Substitutions in a nanobody against a bacterial plasmid stabilization system protein

The target is a bacterial plasmid stabilization system protein, or possibly one domain of it: MYQVIVLPKALKDLSNLDKSIAKRVTDKLMWLSDKIETINPLALKSNLSGFYKLKIGGYRALYDIDHIKKIIYVHKIGHRKEIYKY

The starting binder is this nanobody, numbered sequentially rather than by an antibody scheme: QVQLQESGGGLVQAGGSLKLSCTASGLTFGINHMGWFRQIARKKREFVASIFVRGGLTNYLDSVKGRFIISRDDAKNTLYLQMNSLKPEDTAVYYCAAAVYDREGGSLVLRLYWGQGTQVTVSS

Predicted structure:
């Protein structure tokens, strides 16, 4: 089981979301924690800068993975149109 | 040292009820979010129900709505799942999950934890 850590900037992002959206994002992060162990990690591909995107409706969570420590680090959470602006 | 311990699983006849509990211990700060997942044999874990601690917003898997009730006791850091009108299809290992406030390098973070699971078996 990979541990998910929502880093300080992403935690700030999460706290600023509507409660219903924040709940859905957190449910999806728990899903990711379980799913990542059932997929071949070598088959995962990042698009840019070594980050992956988790889709939650119109929102995205940007994360990377430390496969040695088995940790998923969540760096940013935001609307898909704004996720790269900051 | 955060730990989640499930209890309340067992064998029950179809139409019966069970109440699951999950107690969180080793907390430094608090809990943001808690939920229940289940693993049906030979399948991946599926979401069952969740509760957002602040504001008490809940969410349910469609197939359990009206039958399962998620609740919590803030003073005891305990999550409950009341399961009514149980069906053989509800047979699974039920896992508690929590998003817990913690620290990383002096900064506040959220860490996600899982319990070890409790077996629920519904006989026809």
């Amino acid at each position: 089981m990979y541990q998910v850590i929502v880093l300080p900037k992403a935690l700030k992002d999460l706290s600023n979301l509507d409660k219903s959206i924040a709940k859905r994002v957190t449910d999806k992060l728990m899903w990711l924690s379980d799913k990542i162990e059932t997929i071949n990690p070598l088959a995962l591909k990042s698009n840019l800068s070594g980050f992956y995107k988790l889709k939650i409706g119109g929102y995205r969570a940007l994360y990377d993975i430390d496969h040695i420590k088995k940790i998923i680090y969540v760096h940013k959470i935001g609307h898909r149109k704004e996720i790269y602006k900051y | 040292q955060v730990q989640l311990q499930e209890s309340g699983g067992g064998l029950v006849q179809a139409g019966g009820s069970l109440k699951l509990s999950c107690t969180a211990s080793g907390l430094t700060f608090g809990i943001n979010h808690m939920g229940w997942f289940r693993q049906i044999a030979r399948k991946k874990r599926e979401f069952v129900a969740s509760i957002f601690v602040r504001g008490g917003l809940t969410n349910y898997l469609d197939s359990v709505k009206g039958r399962f009730i998620i609740s919590r006791d803030d003073a005891k850091n305990t999550l409950y799942l009341q399961m009514n009108s149980l069906k053989p299809e509800d047979t699974a290992v039920y896992y508690c999950a929590a998003a817990v406030y913690d620290r990383e390098g002096g900064s506040l973070v959220l860490r996600l934890y899982w319990g070890q699971g409790t077996q629920v078996t519904v006989s026809s």

Every structure and binding effect described here is a computational prediction, not a measurement.

For H33->N in the binder's CDR1, the model predicts greatly impaired binding. In the parent, meaning the best design so far, H33 rests against target K23, T26 and M30 and hydrogen-bonds to target D27. Asparagine can also form hydrogen bonds, but it is shorter and has no ring, so it probably covers this stretch of helix less well. The variant cannot be placed reliably on the target and is set aside.

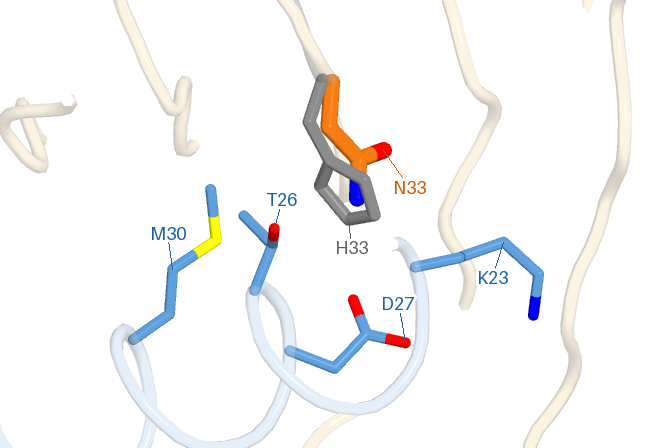
H33->N overlaid on the parent's pose near target K23, T26, D27 and M30, with the old side chain gray, the new one orange and target residues blue. These views use one predicted model apiece and draw its polar contacts as dashes; the description keeps to bonds found in a majority of the models.

With L108->K in CDR3, binding is expected to decrease sharply relative to the parent. The leucine makes a hydrophobic contact with target L11. The lysine's contacts are uncertain, but a charged group is plausibly a poor partner for that nonpolar side chain. The binder keeps L108.

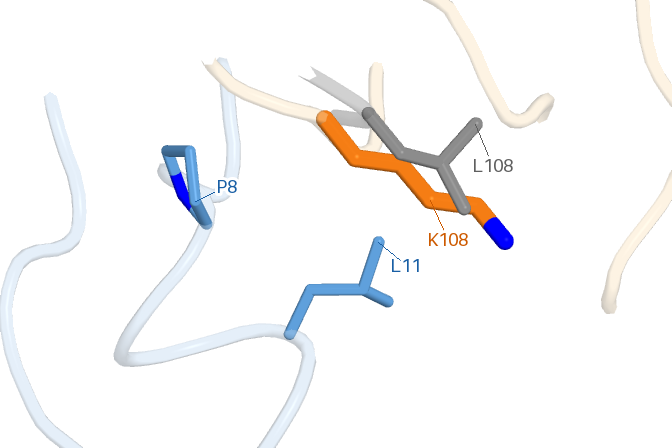
L108->K overlaid on the parent's pose, with target P8 and L11.

The predicted affinity of V109->Y, one position along CDR3, is compromised. The parent's small, branched valine lies against target I5 and P8. A bulky aromatic ring may fit this surface less well, although there is no dependable model of the bound variant to confirm it. Valine stays.

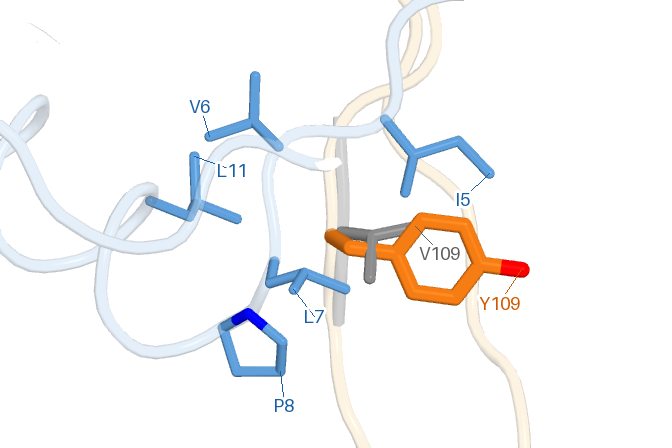
V109->Y beside target I5, V6, L7, P8 and L11.

Modeling suggests that, upon L110->E, the binder loses much of its affinity. L110 in CDR3 pairs its backbone with that of V6 in a target strand, while its side chain touches target V6 and L11. Glutamate would bring a charge into this hydrophobic patch, where shedding water is likely to be costly. How the variant would sit is unresolved, and the parent is kept.

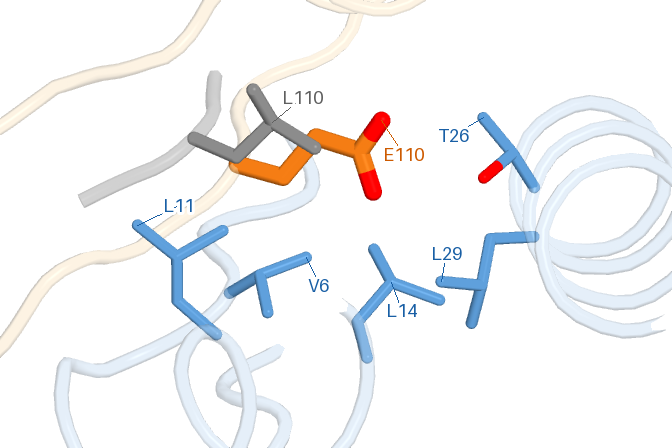
L110->E overlaid on the parent's pose, with target V6, L11, L14, T26 and L29.

Computed affinity following H33->Q turns out far lower. Glutamine reaches farther than asparagine, yet it too yields no trustworthy complex. Taken together, the two amides suggest that polarity alone is not enough here, and that the histidine ring suits the combined job of lying on the target helix and bonding to its D27. The binder keeps H33.

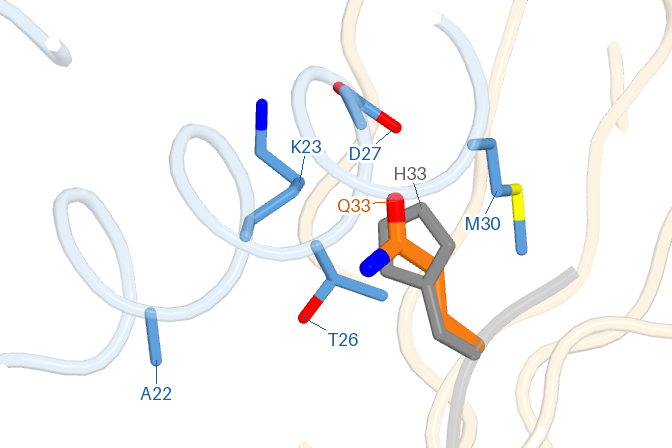
H33->Q overlaid on the parent's pose, with target A22, K23, T26, D27 and M30.

The next design carries L110->M, and its predicted affinity falls. Methionine preserves the hydrophobic character that leucine presents to target V6 and L11, which may be why it costs less than glutamate. Its flexible, unbranched chain may still fit less snugly, though its placement is too uncertain to tell. The substitution is dropped.

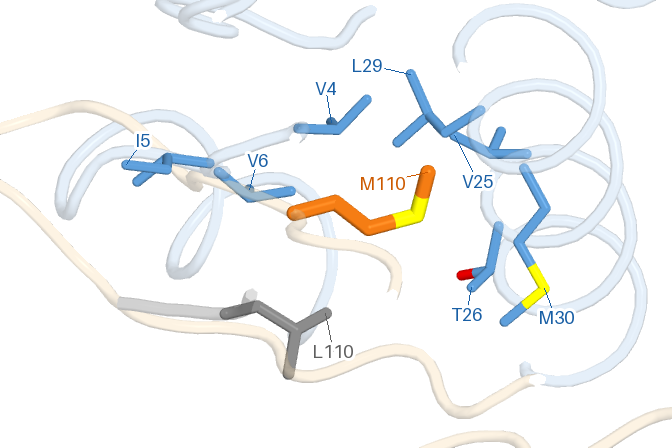
L110->M overlaid on the parent's pose, with target V4, I5, V6, V25, T26, L29 and M30.

For G55->Q in CDR2, the model predicts essentially unaltered binding. The glycine has no consistent contact with the target, whereas glutamine reaches target K19. Binder F52 and N59 also pick up target A22 and K23, respectively, while binder H33 loses its contact with target M30. These changes bring no clear net benefit, so the parent stays.

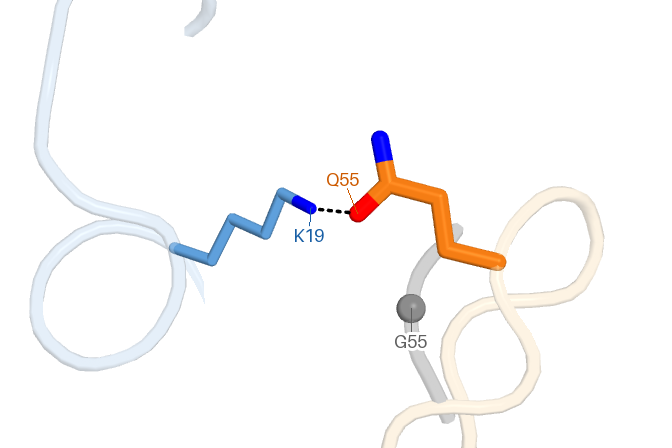
G55->Q beside target K19.

With R111->K in CDR3, binding is expected to increase relative to the parent. Both side chains are positively charged, and both lie against target I5. Binder F52 gains a contact with target A22, and binder N59 with target K23, but the same gains accompany G55->Q without benefit. The contacts therefore do not explain the improvement. This design becomes the parent, and K111 is carried forward.

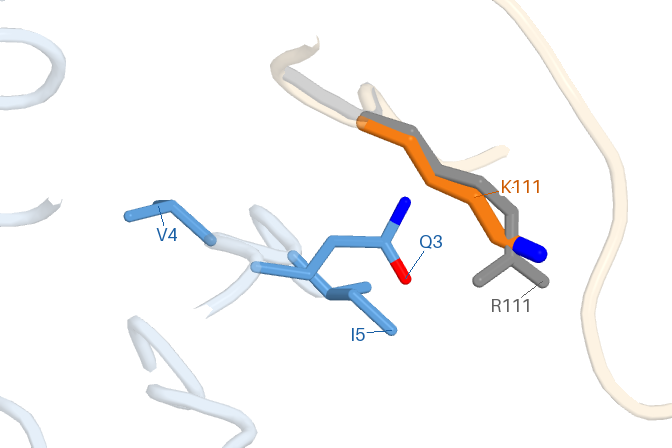
R111->K beside target Q3, V4 and I5.

The predicted affinity of A99->L, also in CDR3, is greatly improved. Alanine only grazes target T26 and M30, whereas leucine settles against T26, probably filling space left open beside the helix. Binder H33 gains a hydrogen bond to target T26 and packing against D27, and binder R54 now bonds to the backbone of target L14. In exchange, binder H33 and N59 lose contact with target K23, and binder F47 with target D27. The design with both L99 and K111 becomes the parent.

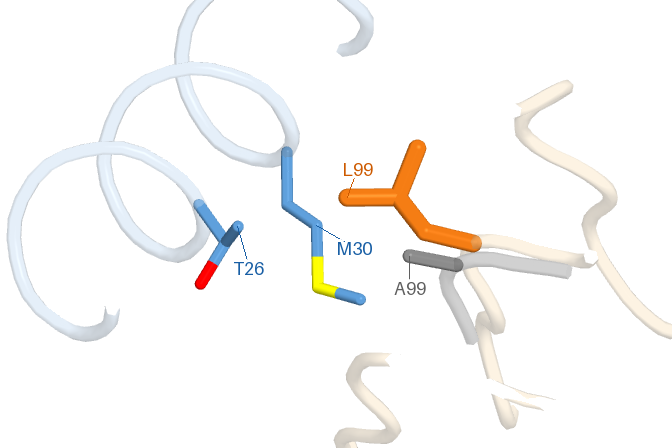
A99->L beside target T26 and M30.

Modeling suggests that, upon Y113->E in CDR3, the binder loses affinity. Tyrosine and glutamate each merely brush target Q3, so direct contact says little about the loss. The hydrogen bond from binder N59 to target D27 disappears, which could reflect an indirect change in how the nanobody sits. Tyrosine is retained.

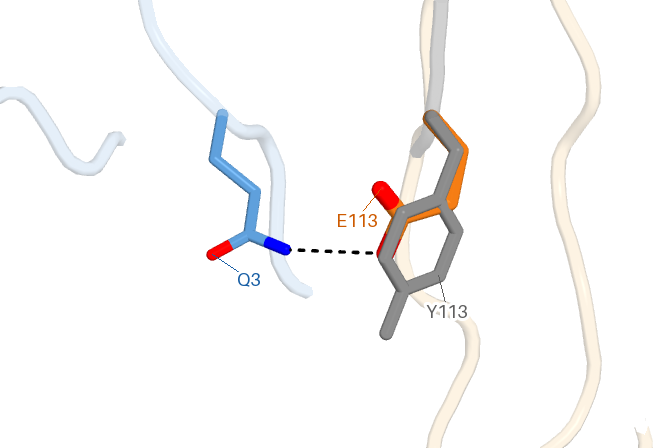
Y113->E beside target Q3.

Computed affinity following A97->V turns out about the same. Either residue, at the base of CDR3, touches target M30. Binder L112 and W114 gain packing against target S33, and the hydrogen bond from binder R54 moves from the backbone of target L14 to that of S15. There seems to be room for a slightly larger nonpolar group but little reward for it, and alanine stays.

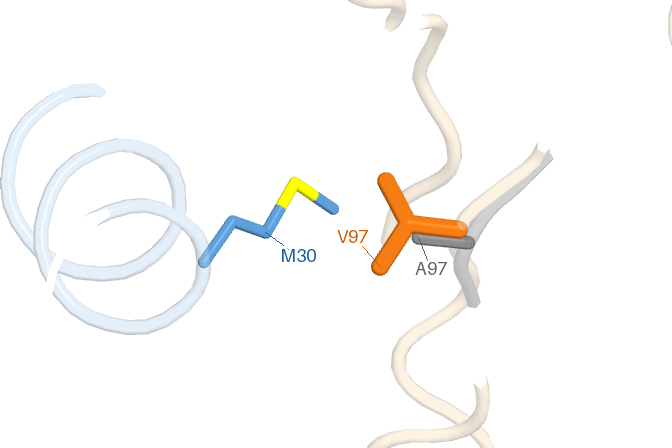
A97->V beside target M30.

The next design carries L112->F, and its predicted affinity falls steeply. In the parent, this CDR3 leucine makes backbone hydrogen bonds to target Q3 and V4 and nestles against V4 and M30. Phenylalanine keeps the V4 and M30 interactions and reaches target S33, but loses the bond to Q3. Binder H33 no longer packs against target D27, binder N59 loses its bond to that residue, and binder A97 parts from target M30. The larger ring may be wedging its neighbors away from the helix, and it is not adopted.

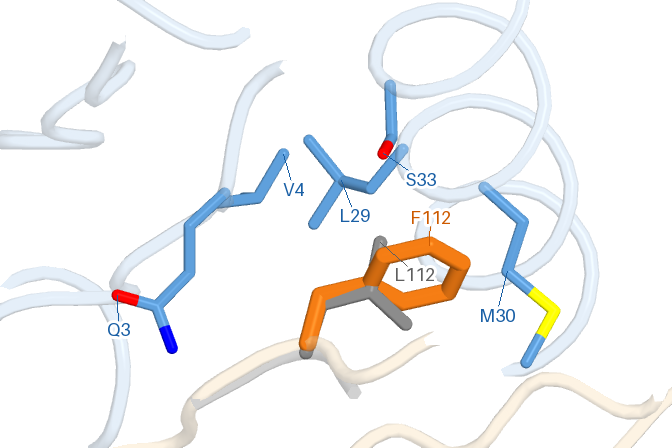
L112->F beside target Q3, V4, L29, M30 and S33.

For F52->Y in CDR2, the model predicts severely impaired binding. Phenylalanine spreads across target K19, A22, K23 and T26, while tyrosine holds only A22 and K23. The packing of binder H33 against target D27 and the bond from binder R54 to target L14 also go. Since the only chemical difference is a hydroxyl, the site probably cannot accommodate that polar tip without shifting the ring. The parent is unchanged.

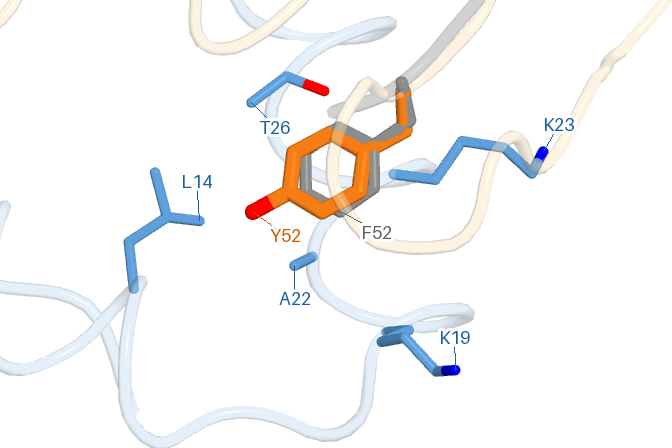
F52->Y beside target L14, K19, A22, K23 and T26.

With V109->F, binding is expected to drop far below that of the parent. Valine now touches target I5, L7 and P8, and phenylalanine gives up P8. Hydrogen bonds from binder L112 to target Q3 and from binder R54 to target L14 are lost as well. Tyrosine also fares poorly here, so aromatic bulk is a likelier cause than the hydroxyl. Valine is kept.

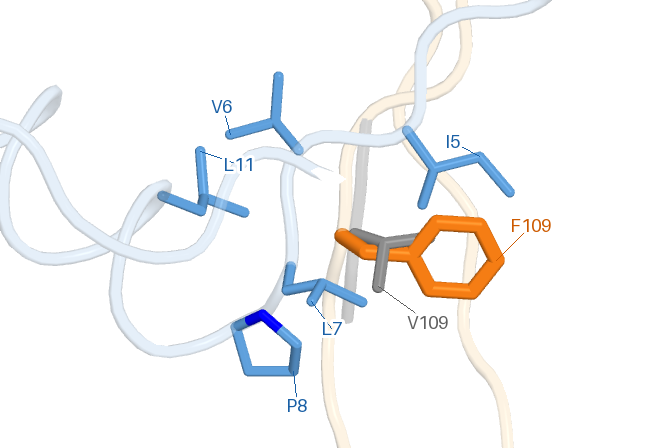
V109->F beside target I5, V6, L7, P8 and L11.

The predicted affinity of L57->H in CDR2 is heavily compromised. Leucine covers target K19, S20 and K23, but histidine retains only K23. Binder F52 also loses target K19, binder H33 its packing against target D27, and binder R54 its bond to target L14. Lysines have long hydrocarbon stems beneath their charges, and leucine probably suits those better than a polar ring does. The substitution is set aside.

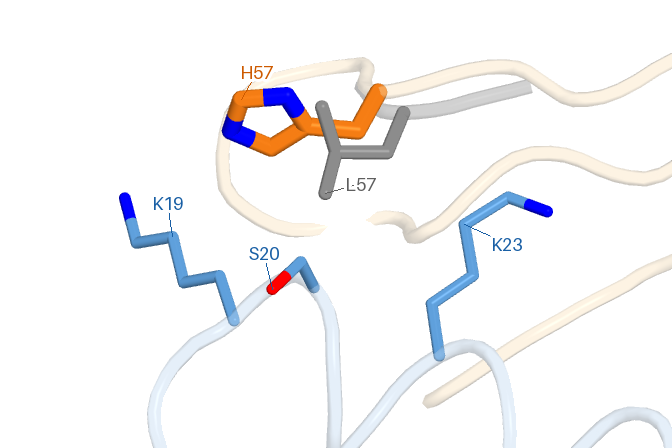
L57->H beside target K19, S20 and K23.

Modeling suggests that, upon L110->Y, the binder loses a great deal of affinity. Tyrosine preserves the backbone pairing with target V6 and the contacts with V6 and L11, and extends to target L14. Binder V109 and W114 add packing against target V6 and S33, respectively. However, target D27 loses its packing with binder H33 and its bond to binder N59, and binder S107 leaves target P8. The ring seems to gain local contact at the expense of the wider fit, and leucine stays.

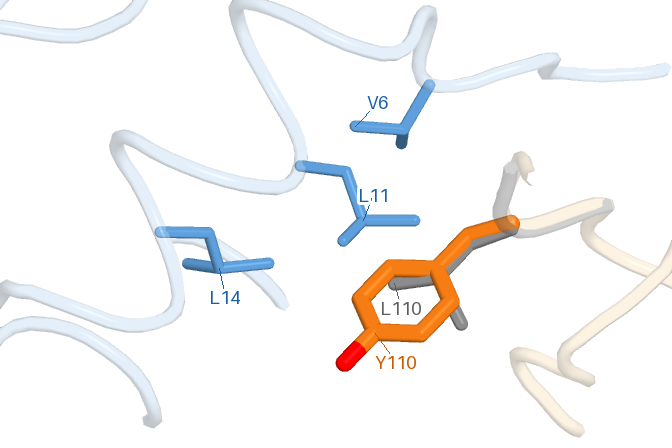
L110->Y beside target V6, L11 and L14.

The best design overall is A99->L + R111->K. It has a confidently modeled interface and is predicted to bind far better than the starting nanobody.

Its sequence is: QVQLQESGGGLVQAGGSLKLSCTASGLTFGINHMGWFRQIARKKREFVASIFVRGGLTNYLDSVKGRFIISRDDAKNTLYLQMNSLKPEDTAVYYCAALVYDREGGSLVLKLYWGQGTQVTVSS

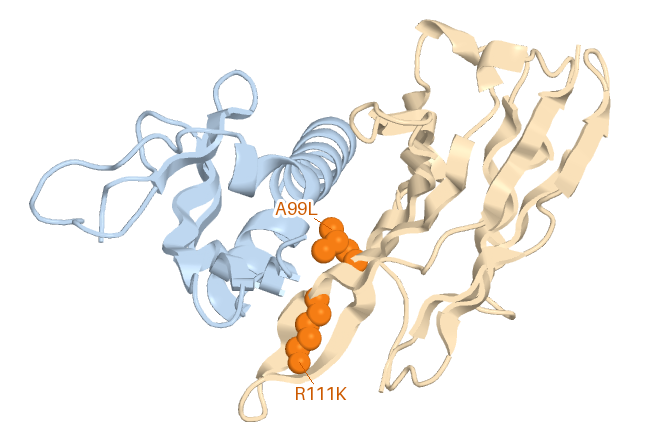
The whole final complex, with the target pale blue, the binder pale orange and the side chains from A99->L + R111->K as orange spheres.

The predictions favor a binder that holds both the target's N-terminal strand and its helix around T26, D27 and M30. Along the strand, binder L110 and L112 pair their backbones with target V6 and V4. This part of CDR3 does best with branched aliphatic side chains: leucine at 108, 110 and 112, and valine at 109. Lysine is preferred to arginine at binder position 111, and tyrosine to glutamate at 113, for reasons the contacts leave unclear.

Against the helix, the predictions favor histidine at binder position 33, which joins binder S50 and N59 in hydrogen-bonding to target D27. Nonpolar binder residues F52, L57 and L99 cover the helix nearby, and enlarging alanine to leucine at 99 gives the largest predicted gain. Glutamine at binder position 55 and valine at 97 are tolerated without clear benefit. The binder changes to avoid are charges at 108 or 110, methionine at 110, aromatic rings at 109, 110 or 112, amides at 33, and more polar side chains at 52 or 57.